# Side-chain substitutions in a minibinder for FlgN

A tyrosine projects from one helix of FlgN, a flagellar biosynthesis protein from Natroniella, offering a ring to pack against and a hydroxyl for hydrogen bonding. This tyrosine and the helical surface beside it form the site addressed by an 86-residue minibinder.

The target sequence, possibly a single domain of the protein, is: MLKSEEEKIEQLKKQVDLYQELVELVEEEQELLKQGQQTVELKDEQREIRDEIAGIDLKFNLSQGDKLKLMAQSDDEKLKQLKPTLQKLYDLEKENQELVTSD

The starting binder is: QALFFFARDSSWRNRFFSAMIRAVADFLRARAAKKGAGEGEEEEIKELIESLELIKEFFELDEETLEEIEAALKALKELKEEEEEQ

All structures and binding effects described here are computed, with outcomes judged by a model's score for the interface, and none is measured.

Initially, the target's Tyr90 is surrounded by binder residues Phe17, Leu61, Asp62 and Thr65. The binder's Phe16, Leu54, Ile55, Phe58 and Phe59 cover a neighbouring patch formed largely by the target's Leu68, Met71 and Leu86, while salt bridges reach the target's Lys69, Glu93 and Lys94. Each round alters the incumbent, the best design so far, and is compared with it. Substitutions always refer to the binder.

## Round 1: Asn14→Tyr, Arg15→Trp, Asp62→Tyr

With these three aromatic replacements, the modelled interface deteriorates sharply. Asn14, in helix 1, had grazed the target's Arg50, and the loop residues Arg15 and Asp62 had formed salt bridges with its Glu93 and Lys94, respectively. Both charges are gone, but the variant cannot be placed reliably, so no single cause emerges.

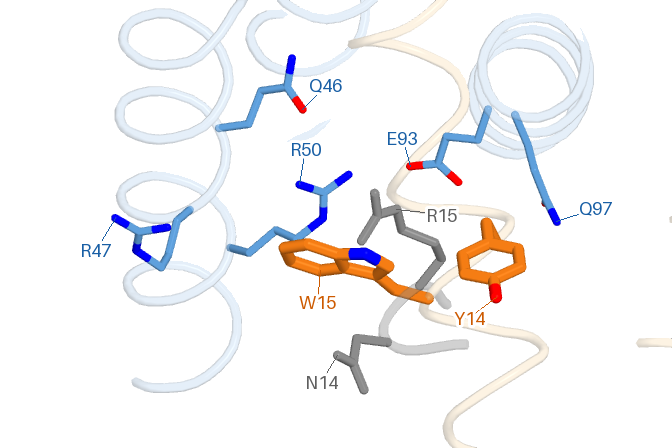
Arg15→Trp and Asn14→Tyr near the target's Arg50 and Glu93, with the variant laid onto the incumbent's pose (old side chains gray, new orange, target residues blue). These views use one predicted model apiece and draw its polar contacts as dashes; the description keeps to bonds found in a majority of the models.

## Round 2: Phe16→Gln, Ala19→Val, Ile55→Val

Predicted affinity decreases greatly. In helix 2, Phe16 had packed against the target's Gln64, Lys67, Leu68 and Leu86. Glutamine keeps Leu86 and hydrogen-bonds to the target's Tyr19 and Gln64, but the binder shifts. Val19 finds no lasting partner, and Val55 still meets the target's Leu68. Polar bonds appear a poor exchange for the ring's broad packing.

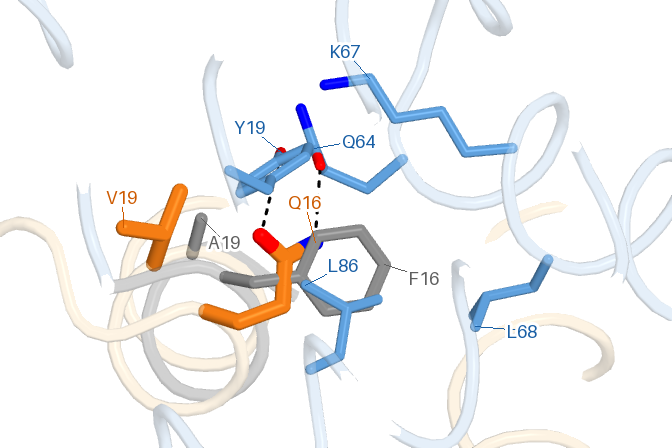
Phe16→Gln and Ala19→Val with the target's Tyr19, Gln64, Leu68 and Leu86.

## Round 3: Phe16→Leu, Phe58→Trp

This pair is inferior by the score. Trp58, in helix 3, retains phenylalanine's contacts with the target's Met71, Ala72 and Lys83, whereas Leu16 reaches only Leu86 on the target, and the pose moves. Hydrophobicity alone may be insufficient at position 16, although the bulkier tryptophan could also contribute.

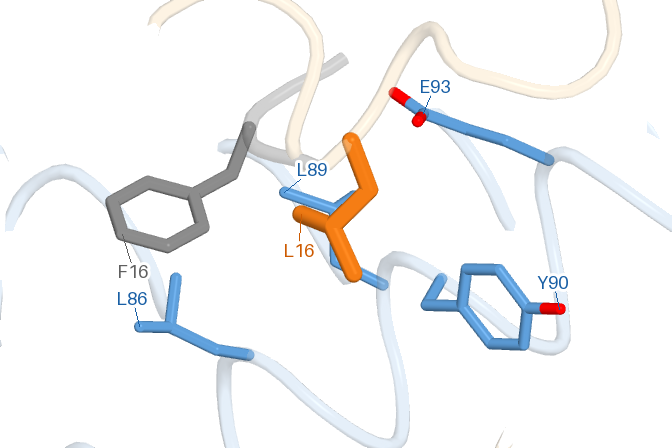
Phe16→Leu near the target's Leu86 and Tyr90, with the incumbent laid onto the new pose.

## Round 4: Ala19→Leu, Glu47→Ser

The modelled interaction gets stronger, and both substitutions are carried forward. Ala19 had scarcely reached the target's Gln64, but the longer leucine packs against it. In helix 3, Ser47 replaces a salt bridge to the target's Lys69 with a hydrogen bond, while the binder's Glu50 still pairs with that lysine. Added packing plausibly helps, though the two effects are not separated.

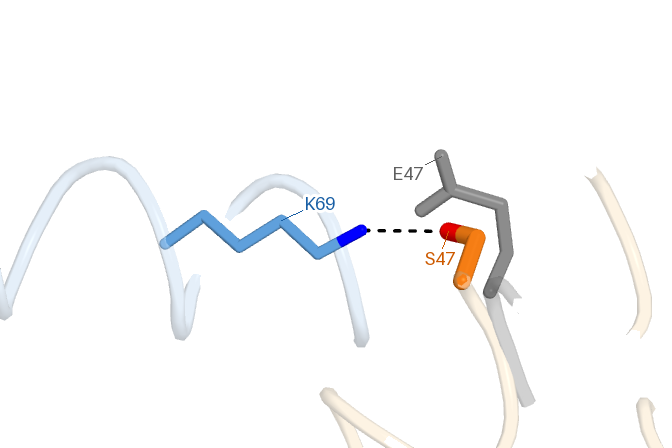
Glu47→Ser beside the target's Lys69.

## Round 5: Arg15→Ile, Phe17→Tyr

The predicted effect is strongly negative. Ile15 gives up the salt bridge to the target's Glu93 and only brushes its Leu86. Tyr17 loses the packing that phenylalanine made with the target's Tyr90, perhaps because the extra hydroxyl is hard to accommodate. The binder shifts, and its Ser47 releases the target's Lys69.

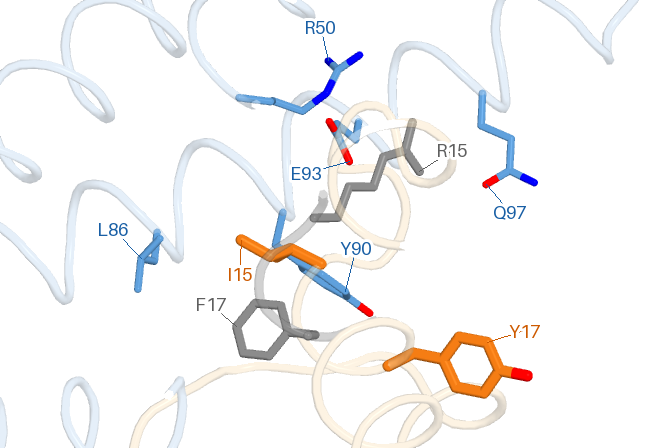
Arg15→Ile and Phe17→Tyr with the target's Arg50, Leu86, Tyr90 and Glu93.

## Round 6: Met20→Arg, Ser51→Asp, Phe59→Lys

Introducing these three charges gives a far inferior score, and no dependable pose. Met20 and Ser51 had lightly touched the region around the target's Gly65, while Phe59, in the loop after helix 3, had packed against its Leu68, Lys83, Leu86 and Gln87. Burying charge against this largely nonpolar surface is probably costly.

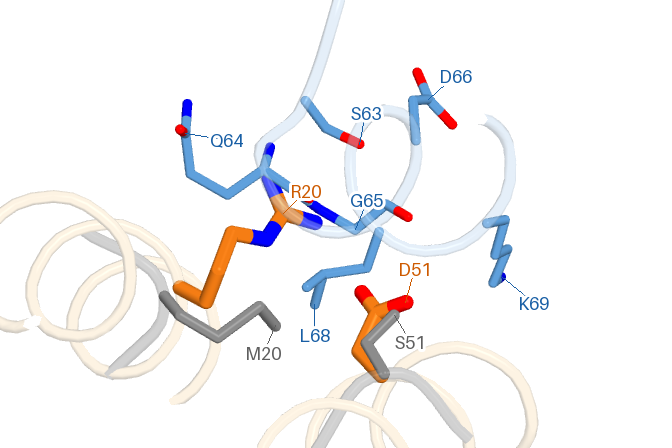
Met20→Arg and Ser51→Asp near the target's Gln64, Gly65 and Lys69, with the variant laid onto the incumbent's pose.

## Round 7: Asn14→Gly, Arg15→Ser, Phe58→Met

Predicted affinity increases, and this variant becomes the incumbent. Where Asn14 had packed against the target's Arg50, Gly14 hydrogen-bonds to it through the backbone. Ser15 sacrifices the salt bridge to the target's Glu93 but also removes a positive charge from beside Arg50, which may relieve repulsion. Met58 keeps the target's Met71 and Lys83 while losing Ala72.

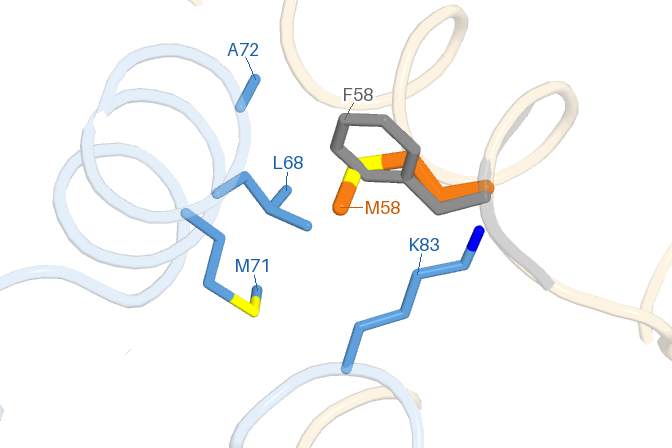
Phe58→Met with the target's Leu68, Met71, Ala72 and Lys83.

## Round 8: Ser47→Glu, Leu61→Lys

The modelled interaction gets much weaker, and the binder's position becomes uncertain. Ser47 had hydrogen-bonded to the target's Lys69, and the loop residue Leu61 had packed on its Tyr90. Since the starting design accommodated Glu47, the likelier cause is Lys61, which replaces a nonpolar neighbour of the ring with a charge.

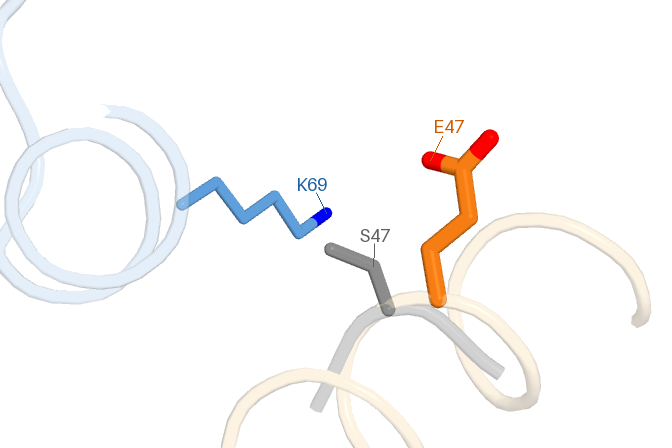
Ser47→Glu beside the target's Lys69, with the variant laid onto the incumbent's pose.

## Round 9: Trp12→Glu, Asp62→Tyr

The modelled interface deteriorates severely, leaving no credible pose. In the incumbent, Trp12 of helix 1 lies against the target's Tyr90 and Lys94, while Asp62 hydrogen-bonds to the former through both backbone and side chain and pairs with the latter. The substitutions therefore disturb the same two target residues from different directions.

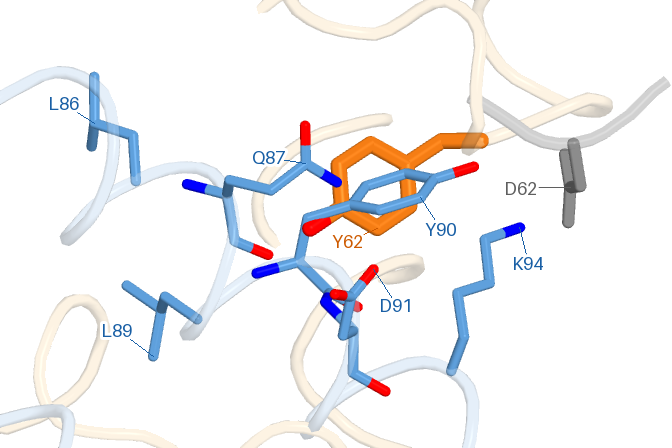
Asp62→Tyr near the target's Tyr90, Asp91 and Lys94, with the variant laid onto the incumbent's pose.

## Round 10: Phe4→Tyr, Met58→Phe

The score is essentially unchanged, and the incumbent stays. Position 4 has no persistent target contact with either ring. Phe58 regains the target's Ala72, and the binder's Phe59 gains Met71, without predicted benefit. This suggests that the improvement in round 7 arose from positions 14 and 15.

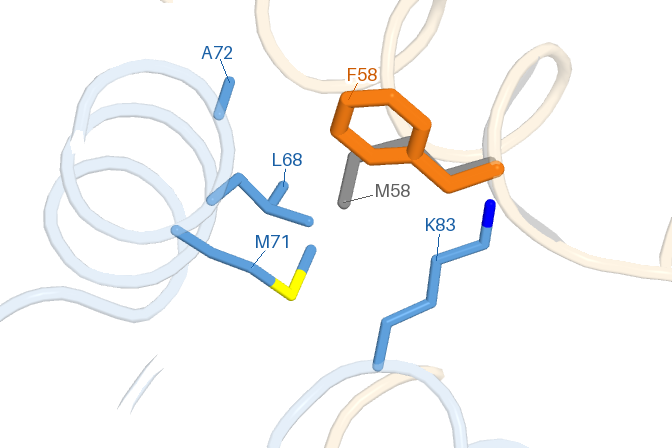
Met58→Phe with the target's Met71, Ala72 and Lys83.

## Round 11: Lys35→Gly, Asp62→Tyr, Thr65→Val

A large decrease in predicted affinity follows. Loop position 35 stays clear of the target. Tyr62 packs on the target's Tyr90 and hydrogen-bonds to its Asp91, but forfeits aspartate's bonds to Tyr90 and Lys94. Val65, in helix 4, keeps threonine's packing on Tyr90 but lacks its hydrogen-bonding hydroxyl. Contacts of binder residues 58 to 60 also rearrange. Packing seemingly cannot replace this polar network.

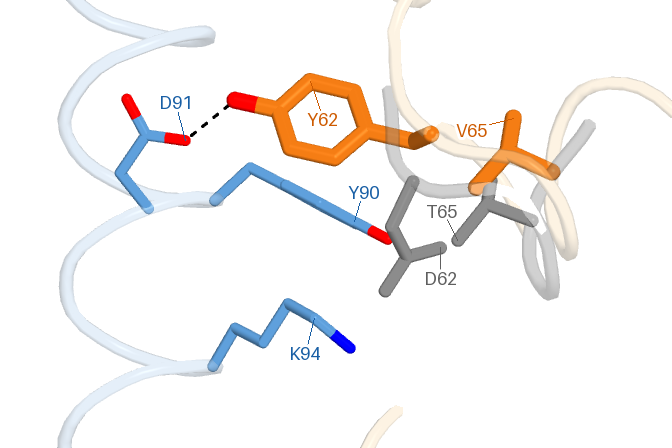
Asp62→Tyr and Thr65→Val with the target's Tyr90, Asp91 and Lys94.

## Round 12: Trp12→Glu, Asp62→Tyr, Thr65→Val

This combination is far inferior by the score. Glu12 loses tryptophan's hold on the target's Tyr90 and Lys94, and Val65 hardly reaches Tyr90. Tyr62 preserves the backbone hydrogen bond and packs on both target residues, but cannot form the salt bridge. The backbone bond alone appears insufficient.

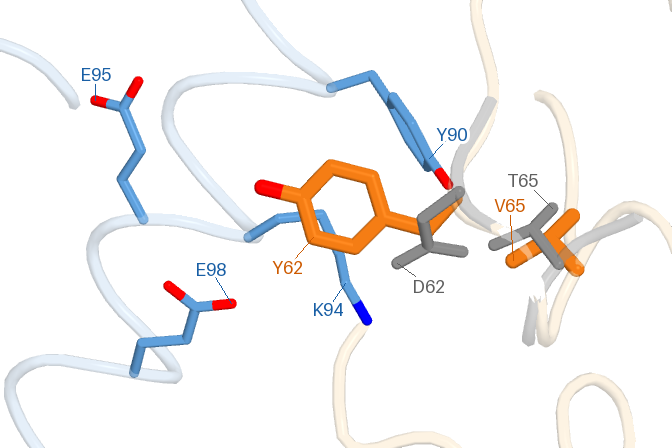
Asp62→Tyr and Thr65→Val with the target's Tyr90, Lys94 and Glu95.

## Round 13: Leu61→Lys, Asp62→Tyr

Together these loop substitutions have a strongly negative predicted effect, and no reliable pose results. Leu61 had supplied packing to the target's Tyr90, and Asp62 hydrogen bonds. Replacing a negative side chain while adding a positive one may also make the loop less welcome near the target's Lys94.

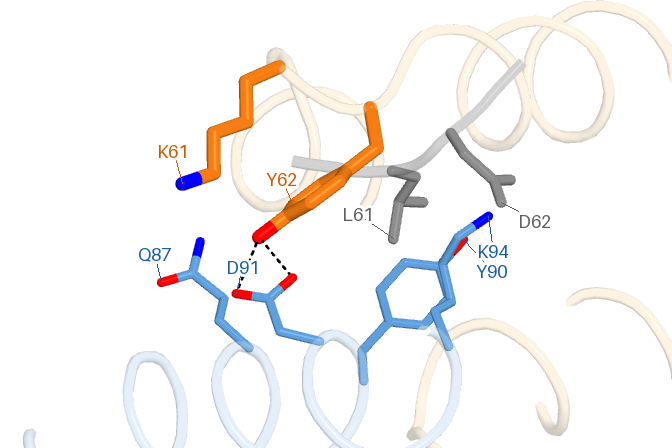
Asp62→Tyr and Leu61→Lys with the target's Gln87, Tyr90 and Lys94.

## Round 14: Phe17→Leu, Met20→Leu

With two more leucines in helix 2, the modelled interaction gets weaker. Leu17 still packs on the target's Tyr90, but Leu20 leaves its Gln64 and merely skims Leu68. The binder's Ser47 and Met58 also lose the target's Lys69 and Lys83, respectively. A flat ring and a long, flexible chain may fit here better than branched side chains.

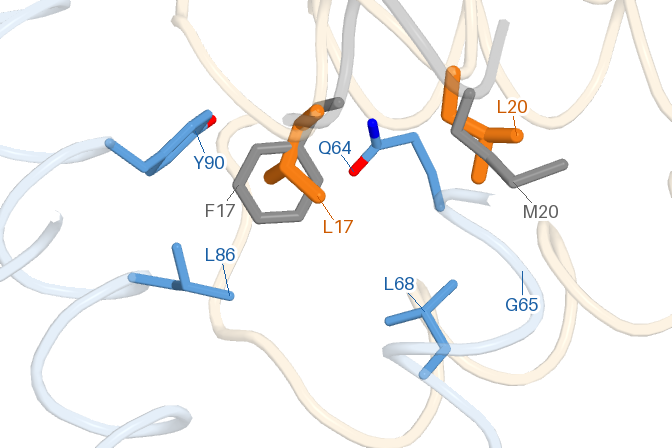
Phe17→Leu and Met20→Leu with the target's Gln64, Leu68 and Tyr90.

## Round 15: Met58→Phe, Glu81→Lys

Predicted affinity holds about level, so neither substitution is kept. The charge reversal in helix 4 lies away from the interface. As in round 10, Phe58 adds the target's Ala72 and Phe59 its Met71, reinforcing the inference that methionine and phenylalanine serve equally well at position 58.

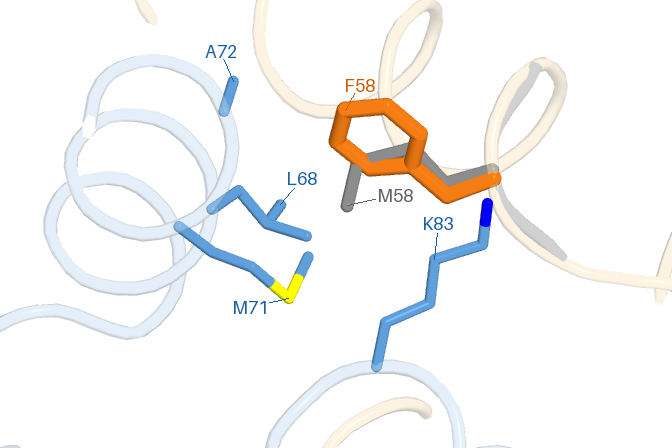
Met58→Phe beside the target's Leu68, Met71, Ala72 and Lys83.

## Round 16: Ala2→Leu, Ser10→Leu, Asp62→Tyr

The modelled interface deteriorates greatly, and the binder has no well-defined placement. Neither Ala2 nor Ser10, both in helix 1, had steadily touched the target. Loss of Asp62's bonds to the target's Tyr90 and Lys94 is thus the simplest explanation, although the leucines could affect the binder's fold.

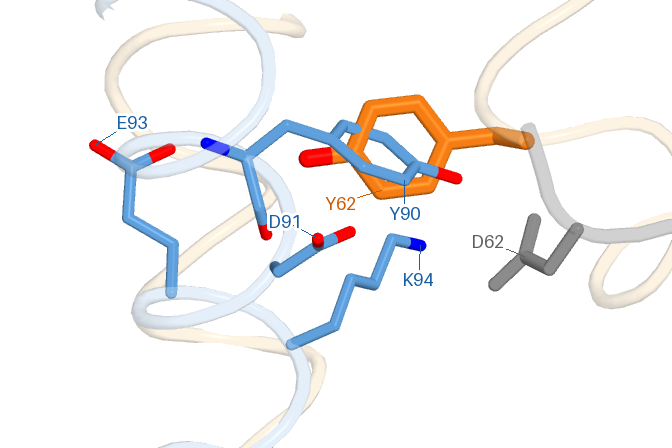
Asp62→Tyr near the target's Tyr90 and Lys94, with the variant laid onto the incumbent's pose.

## Round 17: Glu50→Gln, Phe59→Tyr, Glu64→Leu

The predicted effect is negative. Tyr59 preserves packing with the target's Lys83, Leu86 and Gln87. However, Gln50 can only rest against the target's Lys69, and Leu64, in helix 4, leaves its Lys94 altogether. Two salt bridges disappear, which plausibly explains the decline, though a cost from the new hydroxyl remains possible.

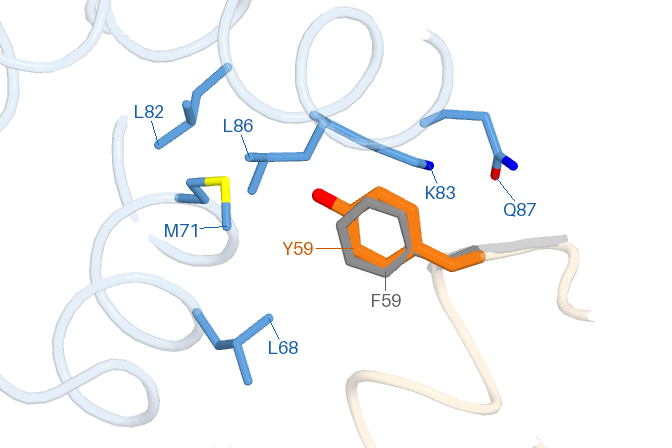
Phe59→Tyr with the target's Met71, Lys83, Leu86 and Gln87.

## Round 18: Phe16→Leu, Leu54→Ala, Asp62→Ser

The modelled interaction becomes far weaker. Leu16 no longer reaches the target's Lys67 or Leu68, and Ala54, in helix 3, retains only a faint touch of Leu68 where leucine had covered it and Lys69. Ser62 keeps both hydrogen bonds to the target's Tyr90 but loses the salt bridge. The binder shifts and sheds further contacts, consistent with thinner packing and lost charge pairing.

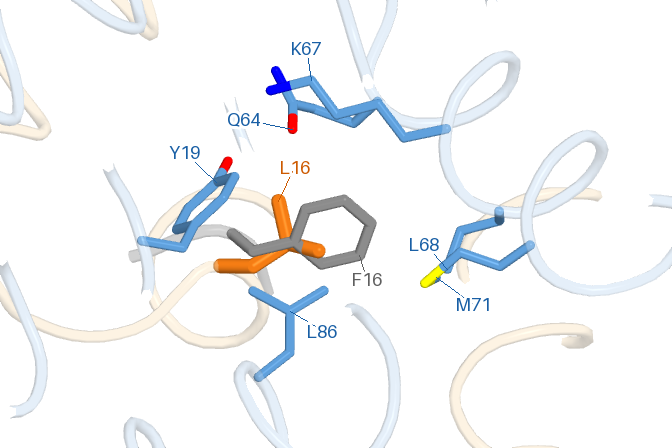
Phe16→Leu with the target's Gln64, Lys67, Leu68 and Leu86.

## Round 19: Phe16→Glu, Leu54→Phe, Glu60→Leu

Predicted affinity decreases steeply. Glu16 makes no sustained contact, and in a shifted pose Phe54 takes over Phe16's former target partners, Gln64, Lys67, Leu68 and Leu86. Leu60 keeps the backbone hydrogen bond to the target's Gln87. The rearrangement costs both polar bonds to the target's Lys69, suggesting that it matters which helix supplies the ring.

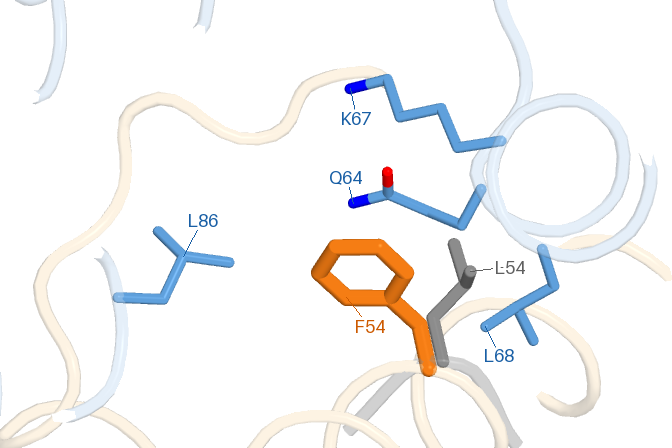
Leu54→Phe with the target's Gln64, Lys67, Leu68 and Leu86, with the incumbent laid onto the new pose.

## The final design

The best design overall is that of round 7, carrying Asn14→Gly, Arg15→Ser, Ala19→Leu, Glu47→Ser and Phe58→Met. It is far superior to the start by the score, and its interface is predicted with confidence.

Its sequence is: QALFFFARDSSWRGSFFSLMIRAVADFLRARAAKKGAGEGEEEEIKSLIESLELIKEMFELDEETLEEIEAALKALKELKEEEEEQ

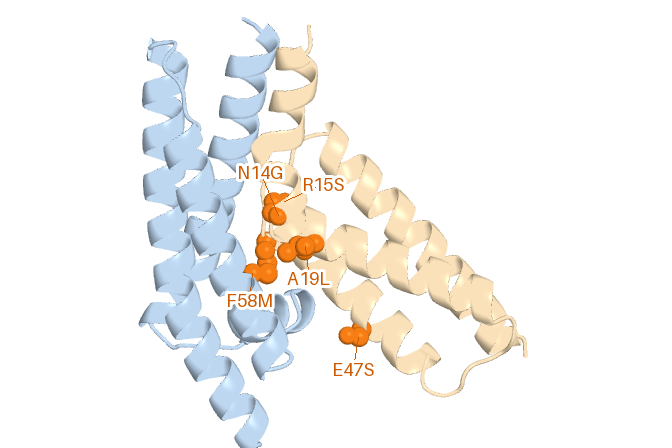
The final complex, with the target pale blue, the binder pale orange and side chains that differ from the start as orange spheres.

## What the target asks of a binder

Because substitutions came in groups, individual preferences remain inferences. Around the target's Tyr90, the predictions favor nonpolar packing from the binder's Trp12, Phe17 and Leu61, together with hydrogen bonds from Asp62 and Thr65. Over the target's Leu68, Met71 and Leu86, they favor phenylalanine at binder positions 16 and 59, aliphatic residues at 54 and 55, and methionine or phenylalanine at 58. The binder's Leu19 and Met20 extend this cover to the target's Gln64.

At the rim, the predictions favor acidic binder residues at 62 and 64 for the target's Lys94, Glu50 with Ser47 for its Lys69, and small, uncharged residues at 14 and 15 beside its Arg50. They disfavor replacing Phe16, trading Asp62 for tyrosine, and putting charges at the binder's packing positions, especially 12, 16, 59 and 61.